Engineer: This site mixes exposed hydrophobic side chains with charged and polar groups, so a binder has to cover the former without stranding the latter away from water. The target is a DUF4019 domain-containing protein from Alphaproteobacteria, and the design is an 82-residue minibinder.

Target sequence: MAIDRRLMGCIAAALIWTPAALAAPSLLAPGVEREVVAGDGVTFAPTAVDEEGAIDRFAAYTMALAKRDYDAAYAMLRLSFQASNPRLEWEMNLRKRPALWADGQIRVIRASWYPDPAGQPAGLYAAFDFRGDRKDGTMDCGYVVVHRSAPGSDFTVVRTDASEVPPDLIEDGVPKADVLRQLPCYLGKGIATDF

Starting binder: MTEEQKKILEQIFAHSPELKEKYEHLLKIVDKLSEKRLDSFKKEYTKTGNPEFFLLDEKQQKVLKEIYRNIFEKAKKEKAKQ

Modelled complex:
Amino acid sequence: MAIDRRLMGCIAAALIWTPAALAAPSLLAPGVEREVVAGDGVTFAPTAVDEEGAIDRFAAYTMALAKRDYDAAYAMLRLSFQASNPRLEWEMNLRKRPALWADGQIRVIRASWYPDPAGQPAGLYAAFDFRGDRKDGTMDCGYVVVHRSAPGSDFTVVRTDASEVPPDLIEDGVPKADVLRQLPCYLGKGIATDF
Amino acid sequence: MTEEQKKILEQIFAHSPELKEKYEHLLKIVDKLSEKRLDSFKKEYTKTGNPEFFLLDEKQQKVLKEIYRNIFEKAKKEKAKQ
Repeated sequence: MAIDRRLMGCIAAALIWTPAALAAPSLLAPGVEREVVAGDGVTFAPTAVDEEGAIDRFAAYTMALAKRDYDAAYAMLRLSFQASNPRLEWEMNLRKRPALWADGQIRVIRASWYPDPAGQPAGLYAAFDFRGDRKDGTMDCGYVVVHRSAPGSDFTVVRTDASEVPPDLIEDGVPKADVLRQLPCYLGKGIATDF
Repeated sequence: MTEEQKKILEQIFAHSPELKEKYEHLLKIVDKLSEKRLDSFKKEYTKTGNPEFFLLDEKQQKVLKEIYRNIFEKAKKEKAKQ
């Protein structure tokens, strides 16, 4: 029982531990949408190893940000991204939205797989679309993309983005749902119809 | 939009019906968006899009971003006219 099963309610691990929680920190929750995006004639299905590697990197990256361990998070970025985004400037941009990465704040809505996408370095990409809801009604949405150059290599984080969606999103008579459809983030098919 | 841009846009939409729906929906609402919202969307759409932009080749991405930039700039200029 130790800091174990109930640790998530009390200890600030902020991980989901109740239903299948003990089984699957490396697995997506049952309601997460899955998608494979491949060129015409390309057949792909991620293996368990592919999923574990991508999910573990996503979780490690988001956990590091949640704990404000910016050195650990930065080390997970692709080297070319680091070269273009100096450590301190990168951290300053992340600090503009500290609540986004708060422990337990976000959940994955969809995982999408891109084997050897055109116009990108070769390898396997996984994109995790996420959503977080704040107590003041603000919603955060965005994605994290991880990439592995070859089987057996580690995944690195190669792209992230997030949008902040206040509860009073629009003032000029445009419904919130119409504005949300234009954000560069995915909110889920069922969720989109609730706006 | 030039004829070349229109052809490239049609190529993009053949790959992604989702992008087509989003683009067409934007055209319906863009004139109603506040200036603050237009600035925000211009930034998001011309910087980096969702993963579907990620799959477009460089020419397609450049053309799509330019089309979005022009849409938002035009709408902003129209809104600034009192």

Analyst: All structures and binding effects here are computed predictions, with no experimental measurement behind them. Each variant carries replacements in the binder and is compared with the parent sequence, meaning the best design so far.

Engineer: Rate Phe41Met as positive, negative, or null for affinity.

Analyst: Negative, by prediction. In the binder's third helix, Phe41 rests against target Val179, Gln182 and Leu183. With methionine, the binder cannot be placed reliably, so the new contacts are unknown. A flexible chain may fill that patch less well than a rigid ring.

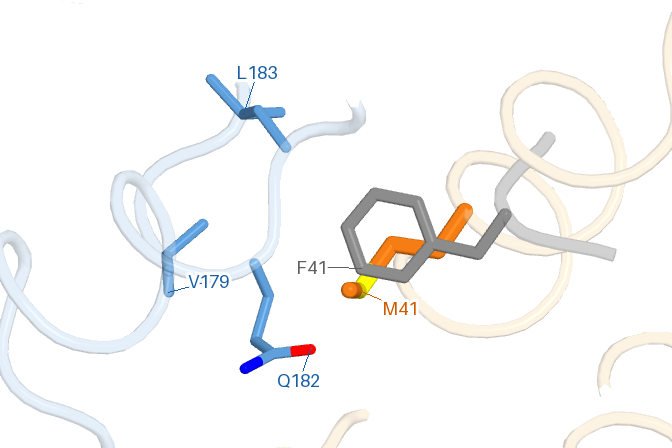
Phe41Met near target Val179, Gln182 and Leu183, with the old side chain gray, the new one orange and target residues blue. Only one of the repeated predictions is pictured each time, with dashes for its possible hydrogen bonds; the text counts only contacts that most of the models share.

Engineer: If Ser34Arg were adopted, would it be worth keeping?

Analyst: No, predicted binding declines sharply. Ser34 lies in a binder loop with no lasting target contact, and the variant has no dependable bound arrangement. The contacts do not explain the loss.

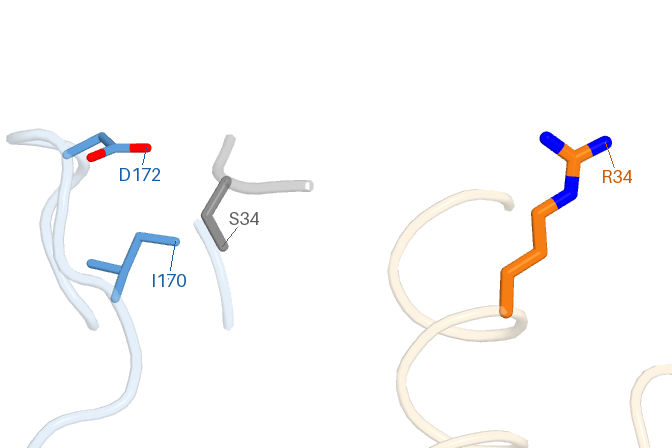
Ser34Arg, with the variant laid onto the parent's pose, near target Ile170 and Asp172.

Engineer: Is His25Tyr+Glu44Tyr deleterious to binding?

Analyst: Yes, it is predicted to be severely deleterious. His25, in the binder's second helix, hydrogen-bonds to target Asp178 and Gln182. Glu44, in the third, touches target Pro184 and sits near the like-charged Asp161. How the variant docks is uncertain, and neither replacement can be blamed alone.

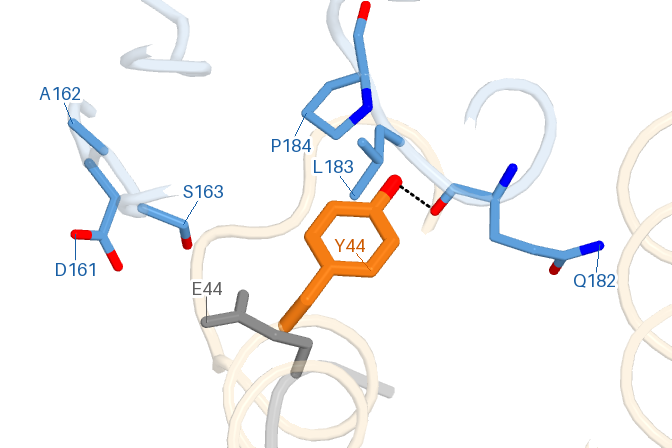
Glu44Tyr near target Asp161, Ala162, Ser163, Gln182, Leu183 and Pro184.

Engineer: Tell me plainly whether Thr48Gly helps or harms.

Analyst: It helps predicted binding. The loop threonine only grazes target Tyr143, Arg159 and Asp161, whereas glycine makes a backbone hydrogen bond to Arg159. Binder Glu44 also gains a hydrogen bond to target Ser163, and binder Pro51 meets target Ala127. Glycine's backbone freedom may let the loop settle against these strands. This variant becomes the parent sequence.

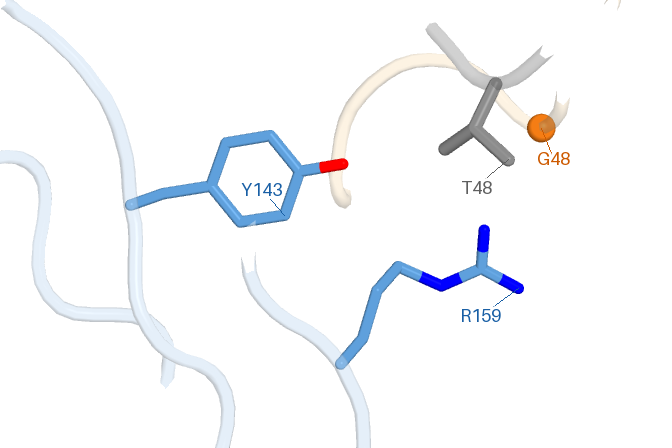
Thr48Gly beside target Tyr143 and Arg159.

Engineer: If Ser40Phe+Glu44Tyr were made, would binding suffer?

Analyst: No, it is expected to improve greatly. In the third helix, Ser40 has no persistent partner, while Phe40 lies against target Ser163, Val165, Leu169 and Leu183. Tyr44 gives up glutamate's bond to target Ser163, keeps Pro184 and adds Leu183. Binder Lys36 also gains a salt bridge to target Asp168. Burying a ring among hydrophobic side chains is a plausible source of the gain, though this pair cannot separate the credit. Both replacements carry forward.

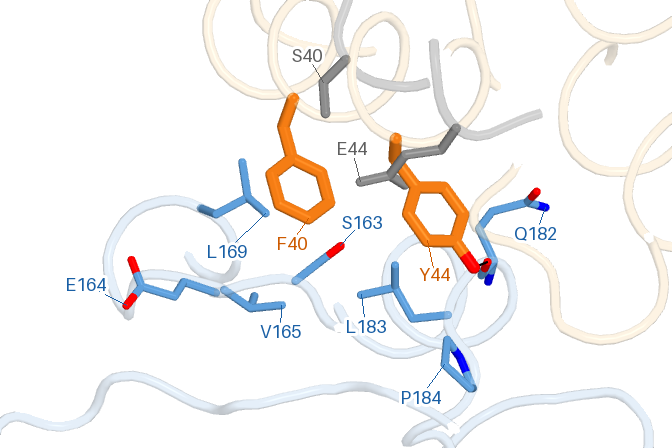
Ser40Phe+Glu44Tyr among target Ser163, Glu164, Val165, Leu169, Gln182, Leu183 and Pro184.

Engineer: How does Glu52Phe rate for affinity: positive, negative, or null?

Analyst: Negative, according to the prediction. The loop glutamate only brushes target Tyr114, and phenylalanine makes fuller contact with it. Elsewhere, binder Lys47 loses its packing against target Asp161, while binder Arg37 gains a bond to the backbone of target Asp172. These mixed changes offer no clear cause.

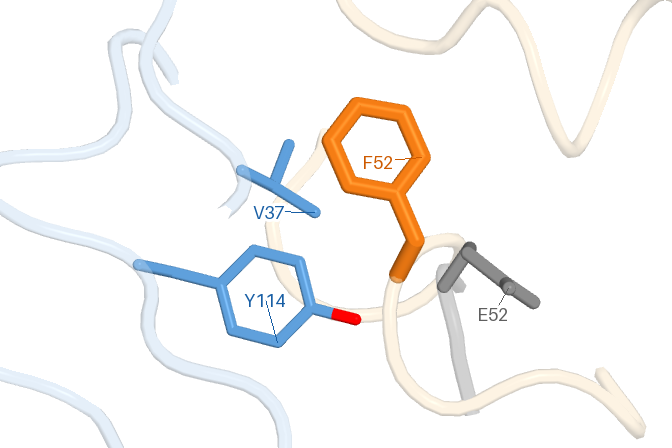
Glu52Phe near target Val37 and Tyr114.

Engineer: Would Leu26Arg be worth keeping for binding purposes?

Analyst: No, modelled binding declines. Leu26, in the second helix, leans on target Gln182. Arginine keeps that contact and adds a hydrogen bond to it. The cost of partly burying a charge may outweigh the new bond.

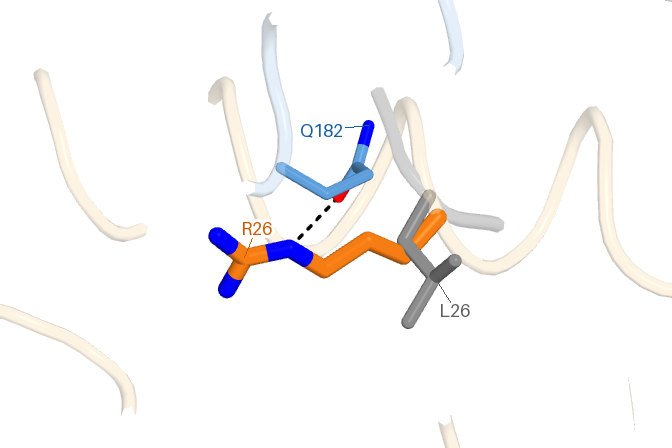
Leu26Arg beside target Gln182.

Engineer: Is Lys47Ser deleterious?

Analyst: Yes, it lowers predicted affinity. From the third helix, Lys47 forms a salt bridge with target Asp161 and hydrogen-bonds to Ser163 and the Ala162 backbone. Serine scarcely reaches Asp161, which suggests that this target strand needs a long, positively charged partner.

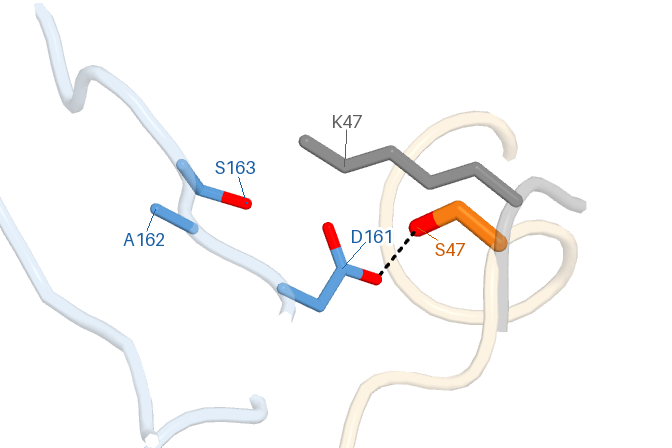
Lys47Ser facing target Asp161, Ala162 and Ser163.

Engineer: Plainly, does Phe54Tyr help or harm?

Analyst: It harms predicted binding badly. Phe54, in a binder loop, nestles among target Tyr114, Tyr125, Val145 and Arg159, with a backbone hydrogen bond to Gln120. Tyrosine keeps Val145 and Arg159 and picks up target Tyr143, but loses the rest. The added hydroxyl probably fits poorly in this largely hydrophobic pocket and displaces the ring.

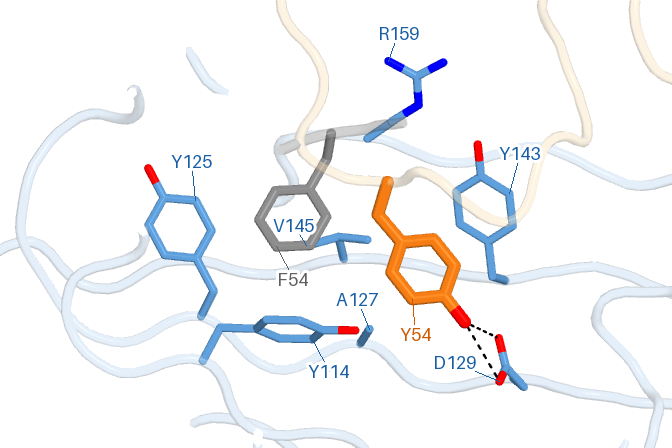
Phe54Tyr among target Tyr114, Tyr125, Tyr143, Val145 and Arg159.

Engineer: Would binding suffer with Tyr44Thr?

Analyst: No, computed binding actually improves. Tyrosine touches target Leu183 and Pro184, while threonine keeps only Pro184. Binder Lys22 gains hydrogen bonds to the target backbone at Arg181 and Leu183, and binder Ile29 meets target Gln182, although binder His25 and Arg37 lose contacts. A smaller side chain may let the helices seat better. Thr44 enters the parent sequence.

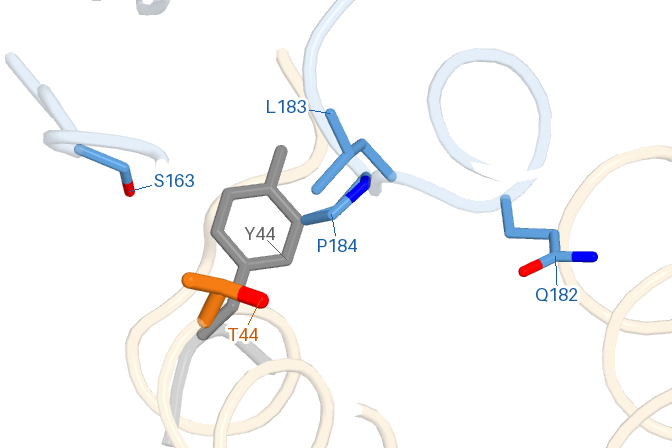
Tyr44Thr near target Ser163, Gln182, Leu183 and Pro184.

Engineer: Rate Lys22Arg+Phe40His for affinity.

Analyst: Strongly negative, as modelled. In the second helix, Arg22 preserves lysine's bonds to the target backbone, though not its contact with target Pro184. Phe40 covers target Glu164, Val165, Pro166, Leu169 and Leu183, whereas the smaller, more polar histidine reaches only Leu169. Lost hydrophobic cover is a likely cause, but neither replacement is tested alone.

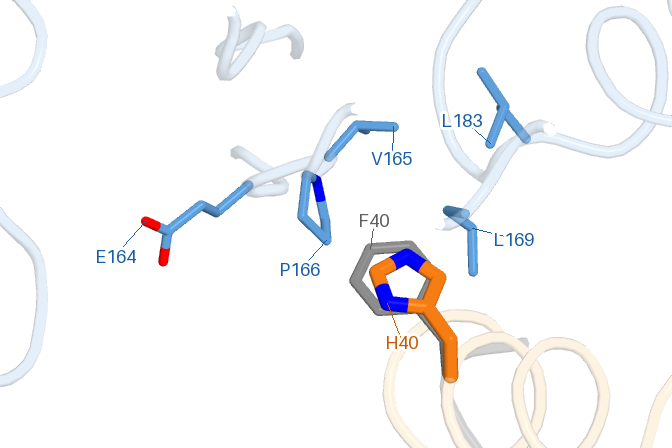
Phe40His near target Glu164, Val165, Pro166, Leu169 and Leu183.

Engineer: If Asp57Leu were adopted, should it stay?

Analyst: No, expected binding falls steeply. This loop aspartate makes only glancing contact with target Gln120, and the leucine variant yields no trustworthy complex. The contacts leave the cause open.

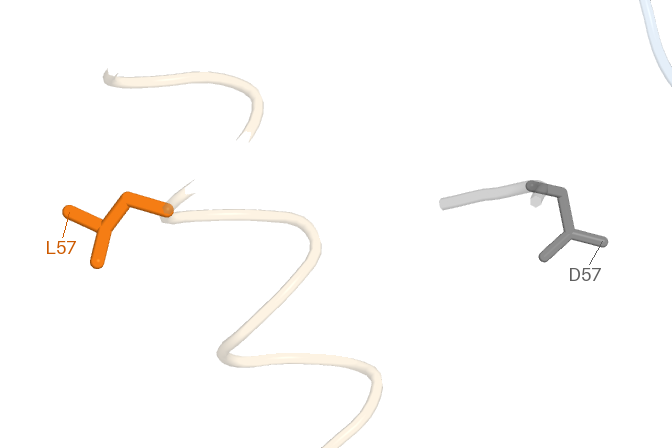
Asp57Leu, with the variant laid onto the parent's pose and no target residue close enough to draw.

Engineer: Is Ile29Tyr+Phe41Asn deleterious?

Analyst: Yes, highly so in the prediction. In the parent sequence, both Ile29 of the second helix and Phe41 touch target Gln182, and Phe41 also meets target Leu183. In the variant the binder shifts: Tyr29 has no stable partner, and Asn41 merely skims target Ala118 and Gly119's neighbor Gln120. The result fits a need for phenylalanine at 41, as Phe41Met suggests, but Tyr29 may share the blame.

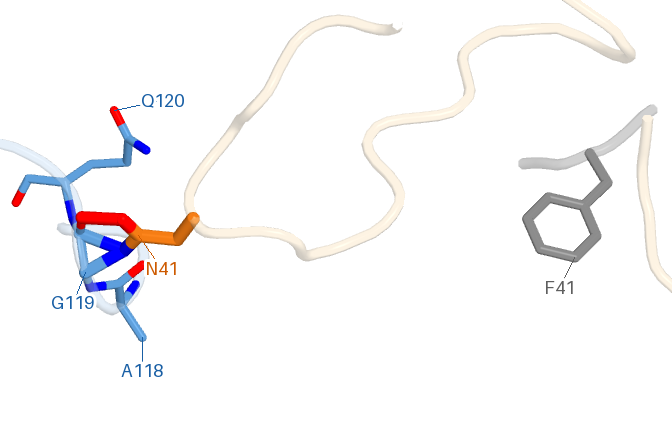
Phe41Asn, with the old binder laid onto the new pose, near target Ala118, Gly119 and Gln120.

Engineer: Tell me whether Glu18Tyr helps or harms.

Analyst: It harms computed binding. Glu18, in the second helix, forms a salt bridge with target Arg110, despite lying near target Glu35. Tyrosine exchanges this for contact with target Gly188, and binder Lys36 loses contacts with target Asp168. The charge pair seems to be worth more than relief from the nearby repulsion.

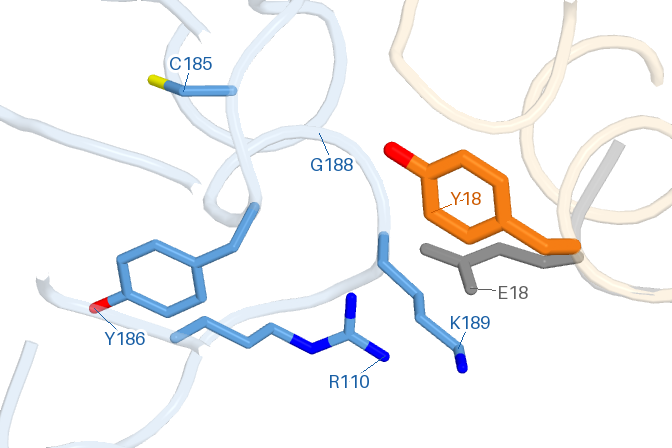
Glu18Tyr near target Arg110, Cys185, Tyr186, Gly188 and Lys189.

Engineer: If Tyr45Leu+Lys47Ala were made, would binding suffer?

Analyst: Yes, it is predicted to suffer greatly. Tyr45, in the third helix, hydrogen-bonds to the backbone of target Gln182 and lies against Leu183 and Pro184, while binder Lys47 holds target Asp161, Ala162 and Ser163. Neither new residue stays in touch with the target. Lys47Ser already argues for the lysine, but the tyrosine's own share is not isolated.

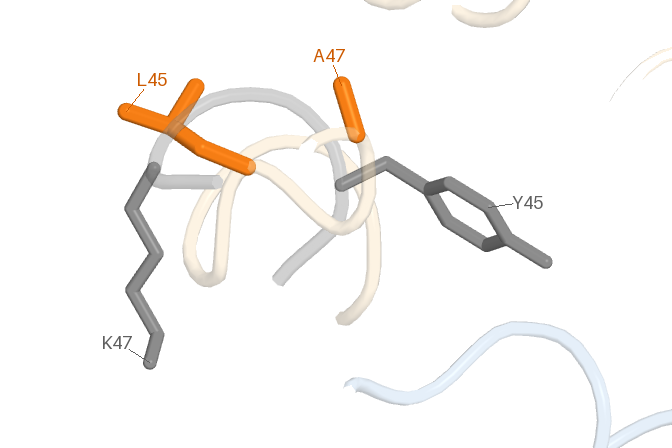
Tyr45Leu+Lys47Ala, with the old binder laid onto the new pose and no target residue close enough to draw.

Engineer: Which design is best overall?

Analyst: The one carrying Ser40Phe+Glu44Thr+Thr48Gly. It is predicted to bind far better than the start, and its interface is modelled with confidence.

Its sequence: MTEEQKKILEQIFAHSPELKEKYEHLLKIVDKLSEKRLDFFKKTYTKGGNPEFFLLDEKQQKVLKEIYRNIFEKAKKEKAKQ

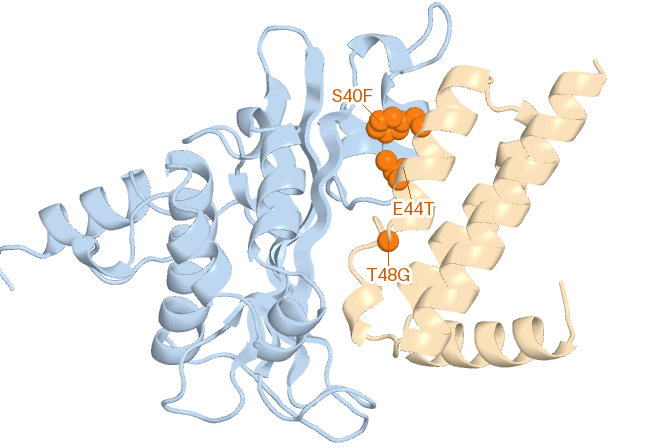
The whole final complex, with the target pale blue, the binder pale orange and the side chains that differ from the start as orange spheres.

Engineer: What does this target want from a binder?

Analyst: The predictions favor phenylalanines on its hydrophobic patches: binder Phe40 over target Val165, Leu169 and Leu183, binder Phe41 against target Gln182 and Leu183, and binder Phe54 among target Tyr114, Tyr125 and Val145. Around them, they favor complementary charges, with binder Lys47 at target Asp161 and binder Glu18 at target Arg110. Binder Tyr45 probably contributes too. Small residues also have a place, with glycine preferred to threonine at binder position 48, and threonine to tyrosine at 44.

They disfavor a hydroxyl on the binder's ring at 54, methionine at 41, arginine at 26 and aromatic rings at 18 or 52. Polar residues at 40 and 41 also look unfavorable, though only from paired replacements. Ser34Arg and Asp57Leu are best avoided as well, since a position with little target contact is not necessarily free to change.